# Designing a minibinder against Holliday junction resolvase

The binding site on this Holliday junction resolvase poses a mixed chemical problem. A helix carries hydrophobic side chains among acidic and basic ones, so a binder has to cover the nonpolar surface while accommodating charges of both signs. All structures and binding effects described here are computed, and none has been measured.

Target sequence: MEIIIKGLPKHSLNEIYAGKHWSKRKRIKDEYKLIIRSQFKKWLPKDKCYSVSYEFNFKRSPLDVSNTVYMLKLIEDVIFEDDSYKIVQELNIKSKKSKEDFVKINIKELNN

Starting binder, 87 residues: MRRRYSVDEISQYASILLRRLSEAARRSGEDSEAYRRAIRRLRRALDYLKRNKNEEFASLLYQLIEYFRSYGGDFDVIASIVEYLAQ

The two are predicted to dock like this:
Amino acid sequence: MEIIIKGLPKHSLNEIYAGKHWSKRKRIKDEYKLIIRSQFKKWLPKDKCYSVSYEFNFKRSPLDVSNTVYMLKLIEDVIFEDDSYKIVQELNIKSKKSKEDFVKINIKELNN
Amino acid sequence: MRRRYSVDEISQYASILLRRLSEAARRSGEDSEAYRRAIRRLRRALDYLKRNKNEEFASLLYQLIEYFRSYGGDFDVIASIVEYLAQ
Repeated sequence: MEIIIKGLPKHSLNEIYAGKHWSKRKRIKDEYKLIIRSQFKKWLPKDKCYSVSYEFNFKRSPLDVSNTVYMLKLIEDVIFEDDSYKIVQELNIKSKKSKEDFVKINIKELNN
Repeated sequence: MRRRYSVDEISQYASILLRRLSEAARRSGEDSEAYRRAIRRLRRALDYLKRNKNEEFASLLYQLIEYFRSYGGDFDVIASIVEYLAQ
């Protein structure tokens, strides 16, 4: 399954080290929920395991791949709700410059 | 009409959208007036909602969706959010 989410604001892992107020963190979470759910209406089965690949596309200065993890965690909390090792077991992450800001998410069900 | 969210929840989520539009208006030289018009219309829709003018609220939201879709770009994302909140 491939999902394309447009218009997510860029947030670096470095923002976590800066010690943001809880109200600002909640606002960012709510914004991600609105943007993602407005563009992806499906709910994934909770009794399955997944391999997830993220391609972050930035119109301006791409984040280093390791710094995309904050954005990744925000997306995971919306799409998967429970991101324990029992649900999402594999991750692949790419960060690149593009003409538009979007995230391409590829979700593959894993056979145990 | 069944709404997914309460008046208070819609107002809270709309404040997020208004902040996004305000930031866009400040960045966007030529498009600044389009974003400011969108802000005024969204605030008016929220006023209708708070006054229990649900038909006027819905009508204004659908007008906003058409406006945003016709403009494209970042406005398409905004239109998707407005459409989602109207459900």

The binder initially engages through two helices. On helix 1, Tyr13 rests against the target's Asp30 and Leu34, and Ile16 against the same pair plus Glu31. Binder Arg19 lies along target Arg27, while binder Arg20 forms a salt bridge with target Glu31 and a hydrogen bond to the Gly7 backbone. On helix 4, Val77 meets the target's Lys6, Ile81 its Leu34 and Ile35, and Tyr84 its Leu34, Arg37 and Ser38.

All edits are to the binder. Each mutant is compared with the parent sequence, the best design up to that point, and its edits carry forward only where stated.

## Q12T, E55D, L60E

With Q12T, E55D and L60E, predicted binding is weaker. Gln12 on helix 1 grazes the target's Lys26 and Asp30 in the parent, whereas helix 3 residues Glu55 and Leu60 have no regular contact. The mutant cannot be placed reliably. Replacing leucine with a charged residue might disturb the fold, but the three effects are inseparable.

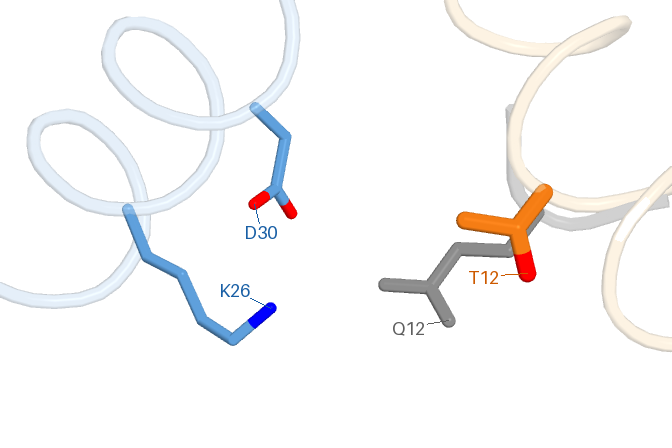
Q12T near target Lys26 and Asp30, with the old side chain gray, the new one orange and target residues blue. Here and below, any dashes link polar atoms that lie close in one sampled model; only those that persist from model to model count as bonds in the text.

## A14S

A14S leaves predicted binding about the same. Neither side chain at this helix 1 position engages the target, and the added hydroxyl seems tolerated.

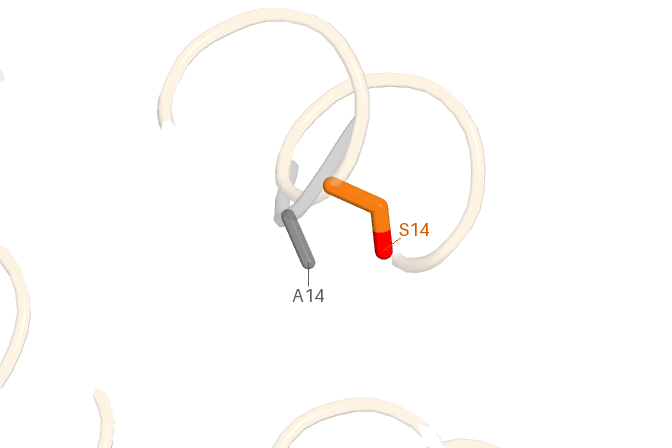
A14S, with no target residue close enough to draw.

## F68L

F68L makes predicted binding much stronger. Neither phenylalanine nor leucine at this helix 3 position contacts the target consistently. Elsewhere, binder Val77 gains contact with target Gly7, and binder Ile16 loses target Leu34. The smaller side chain may let the helices settle differently, though these shifts hardly explain so large a gain. This mutant becomes the parent sequence.

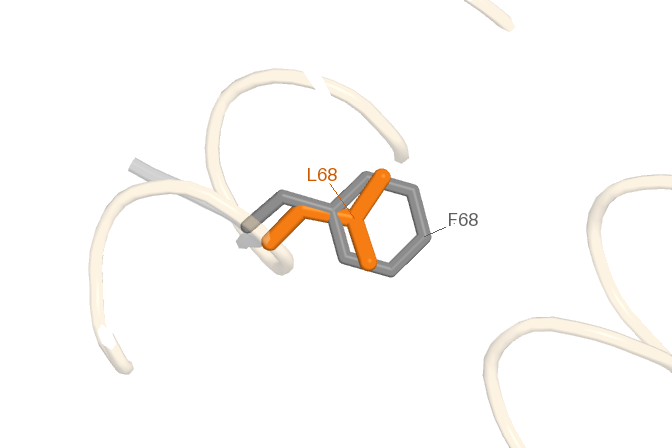
F68L, with no target residue within drawing range.

## R3S, A34I, S80A

Predicted binding is much weaker with R3S, A34I and S80A. Binder positions 3, in a loop, and 34, on helix 2, stay off the target, and position 80 on helix 4 brushes target Ser38 as either serine or alanine. The contacts do not explain the loss.

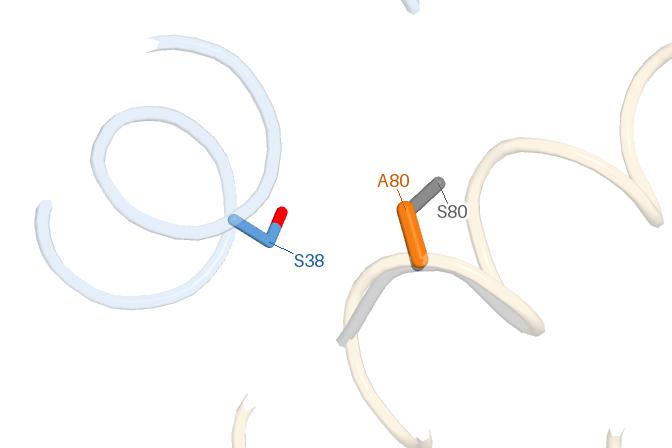
S80A beside target Ser38.

## Y13I, I16R, R19E

Together, Y13I, I16R and R19E greatly weaken predicted binding. In the parent, these helix 1 residues cover the target's Arg27, Asp30, Glu31 and Leu34. Arg16 and Glu19 look like complements to the nearby charges, yet the mutant has no dependable binding pose. Lost nonpolar packing could outweigh any charge pairing, although no edit is isolated.

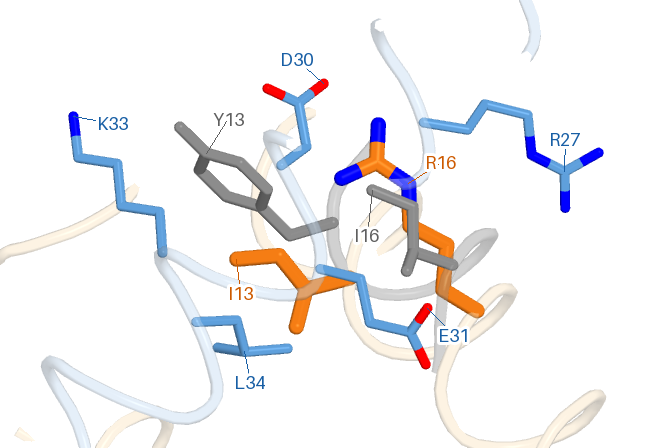
I16R and Y13I with target Arg27, Asp30, Glu31, Lys33 and Leu34.

## Q12L, R20N, V77A

The mutant carrying Q12L, R20N and V77A is predicted to bind much more weakly. Its position on the target is uncertain. Asparagine lacks the charge and reach that Arg20 uses at target Glu31 and Gly7, alanine offers less surface than Val77 to target Lys6 and Gly7, and Leu12 has no polar group for target Asp30. Any of these could contribute.

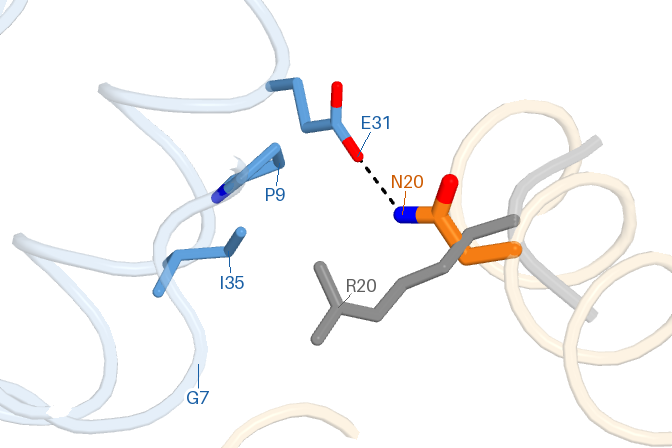
R20N with target Gly7, Pro9, Glu31 and Ile35.

## Y5H, Y13I, R20K

Y5H, Y13I and R20K give weaker predicted binding. Lys20 keeps the salt bridge to target Glu31 but loses the hydrogen bond to Gly7. Ile13 retains target Leu34 but not Asp30, and His5 gives up the loop tyrosine's light touch on target Lys33.

Elsewhere, binder Ile16 regains target Leu34, Ile81 loses target Ile35, and Asp74 approaches the similarly charged target Glu100. Keeping the salt bridge appears insufficient to offset these combined changes.

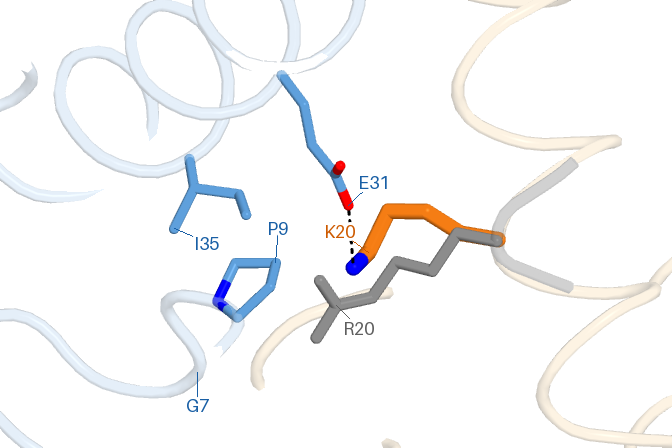
R20K with target Gly7, Pro9, Glu31 and Ile35.

## Y5R, R20K, I81L

Predicted binding falls sharply with Y5R, R20K and I81L. The parent's contacts here involve target Lys33, Gly7, Glu31, Leu34 and Ile35, but the mutant's are unresolved. Since the previous mutant holds a pose with Lys20, the other edits plausibly contribute: Arg5 may repel target Lys33, and Leu81 may fit the hydrophobic pair less well.

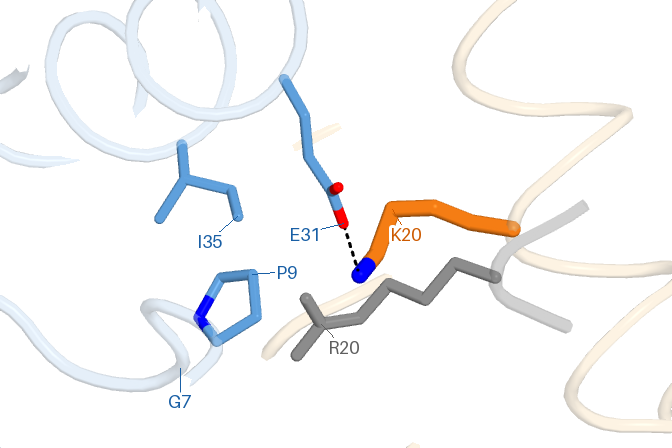
R20K shown against target Gly7, Pro9, Glu31 and Ile35.

## L46I

L46I has essentially no effect on predicted binding. This helix 2 position has no lasting target contact with either isomer, and the swap preserves size and hydrophobicity.

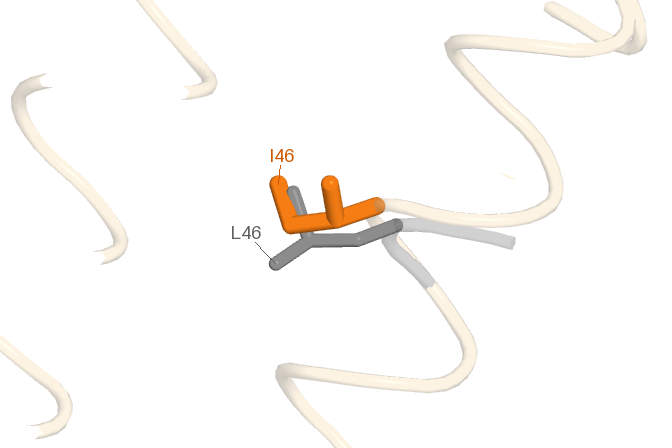
L46I, with no target residue near enough to show.

## E23K, E66S, S80A

Predicted binding is stronger with E23K, E66S and S80A. Position 66 on helix 3 remains off the target, and Ala80 skims target Ser38 as serine does. On helix 1, Glu23 has no regular partner, while Lys23 comes near target Arg27, normally an unfavorable pairing. The contacts therefore leave the gain unexplained, and no single edit can take credit. All three enter the parent sequence.

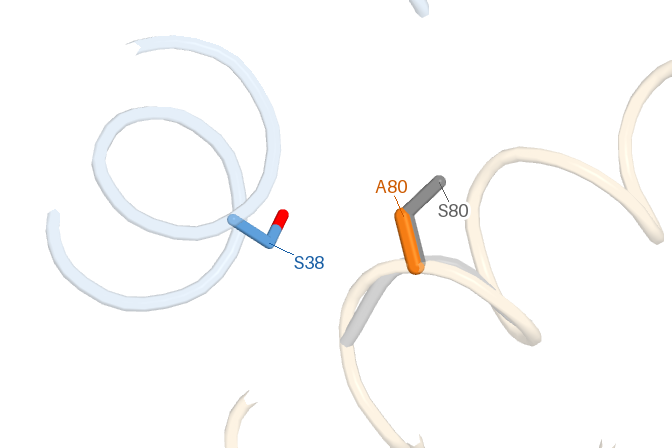
S80A next to target Ser38.

## A80G

After A80G, predicted binding is roughly unchanged. Glycine keeps the marginal contact with target Ser38, suggesting that the methyl group adds little.

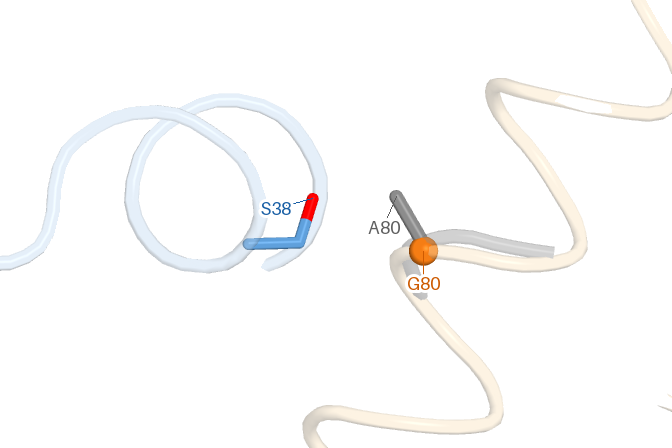
A80G beside target Ser38.

## R2A, R4G, E33A

R2A, R4G and E33A weaken predicted binding. The two loop positions and binder position 33 on helix 2 have no persistent target contacts before or after. Removing three charges might affect the binder itself, but the interface offers no explanation.

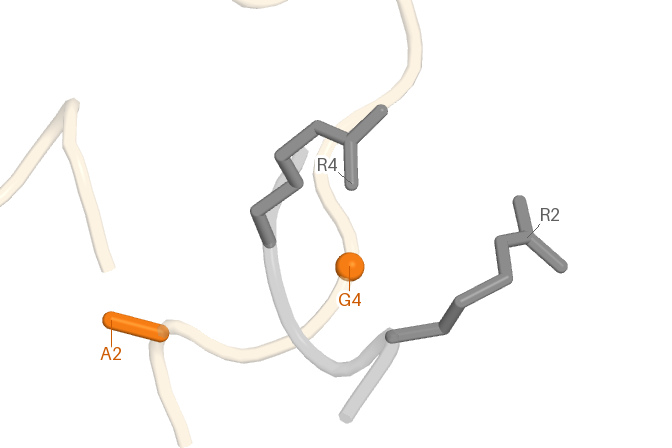
R2A and R4G, with the old binder laid onto the new pose and no target residue close enough to draw.

## A14S

On the updated parent sequence, A14S again makes no appreciable difference to predicted binding. Both alanine and serine remain outside the interface.

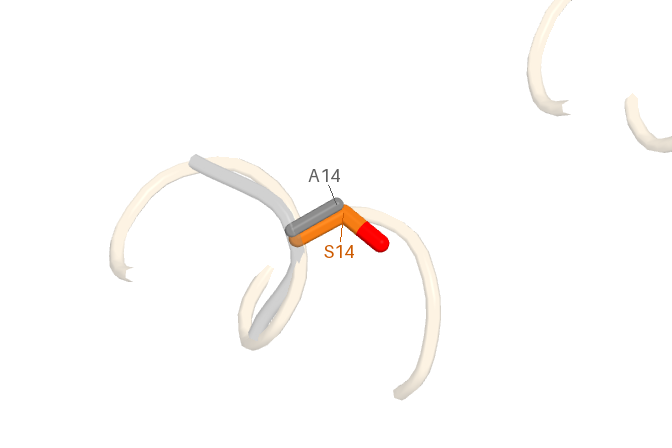
A14S, with no target residue in drawing range.

## R20V

R20V alone leaves predicted binding much weaker. Valine's side chain can form neither the salt bridge to target Glu31 nor the hydrogen bond to Gly7, and no reliable pose emerges. This single edit supports Arg20 as an anchor, consistent with the losses in every other mutant that replaces it.

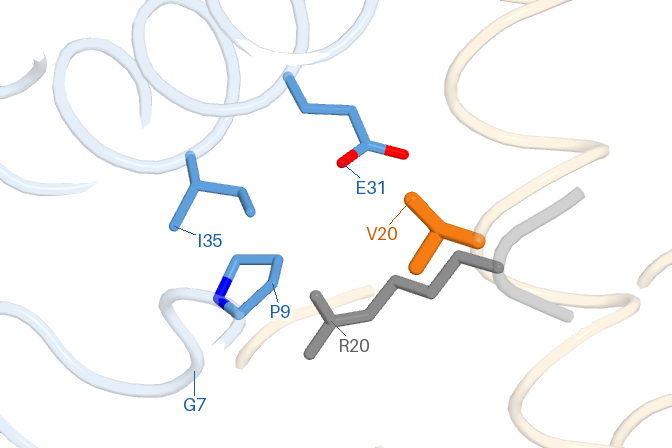
R20V with target Gly7, Pro9, Glu31 and Ile35.

## E33A, I39V, L46I

Binding is predicted to be weaker with E33A, I39V and L46I. None of these helix 2 positions engages the target, though binder Val77 loses target Gly7. L46I is neutral on an earlier parent, pointing toward the other edits or the combination. Both mutants containing E33A lose ground, but it is never tested alone.

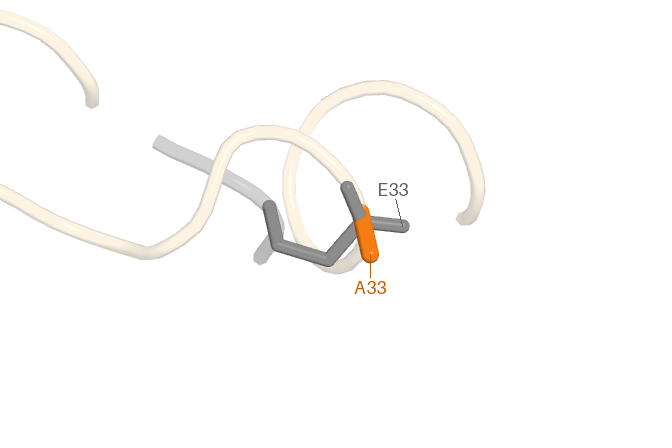
E33A, with the old binder laid onto the new pose and no target residue near enough to show.

## I81T

I81T results in weaker predicted binding. On helix 4, isoleucine spans the target's Leu34 and Ile35, whereas threonine reaches only Leu34. The smaller, more polar side chain probably covers this hydrophobic patch less well.

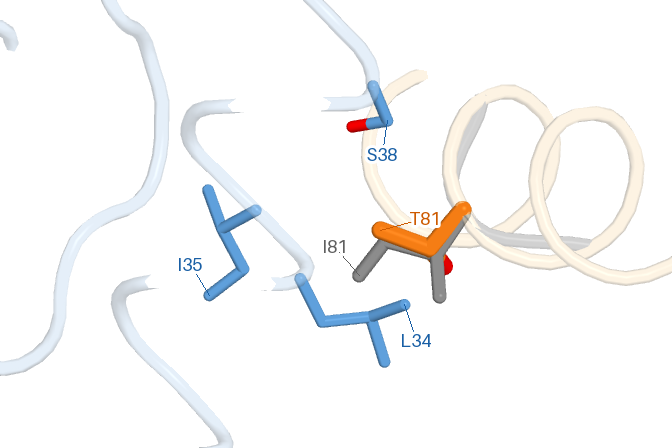
I81T with target Leu34, Ile35 and Ser38.

## The final design

The best design carries F68L, E23K, E66S and S80A, and its predicted binding is much stronger than that of the starting binder.

Final sequence: MRRRYSVDEISQYASILLRRLSKAARRSGEDSEAYRRAIRRLRRALDYLKRNKNEEFASLLYQLISYLRSYGGDFDVIAAIVEYLAQ

Its interface is modelled with confidence and retains the main starting contacts. Binder Gln12 now hydrogen-bonds to target Asp30, and binder Ile16 also reaches target Arg27.

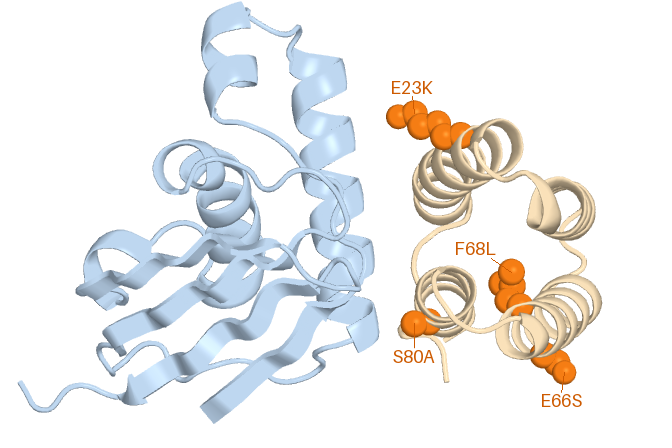
The final complex, with the target pale blue, the binder pale orange and side chains that differ from the start as orange spheres.

## What this target wants from a binder

The predictions favor arginine at binder position 20, where it reaches both target Glu31 and the Gly7 backbone, and isoleucine at 81, covering target Leu34 and Ile35. These have the clearest support from single edits.

Around them, the favored design keeps aromatic Tyr13 and Tyr84 flanking target Leu34, aliphatic Ile16 and Val77 for packing, and polar Gln12 for target Asp30. Evidence for these comes from contacts or combined edits, and Tyr84 is never varied. Away from the interface, the predictions prefer leucine to phenylalanine at binder position 68.

They argue against shortening Arg20, putting a small polar residue at 81, or remodelling helix 1 on charge matching alone, since the best design tolerates Arg19 and Lys23 near target Arg27. Positions without target contacts also need care, because editing them can shift predicted binding in either direction.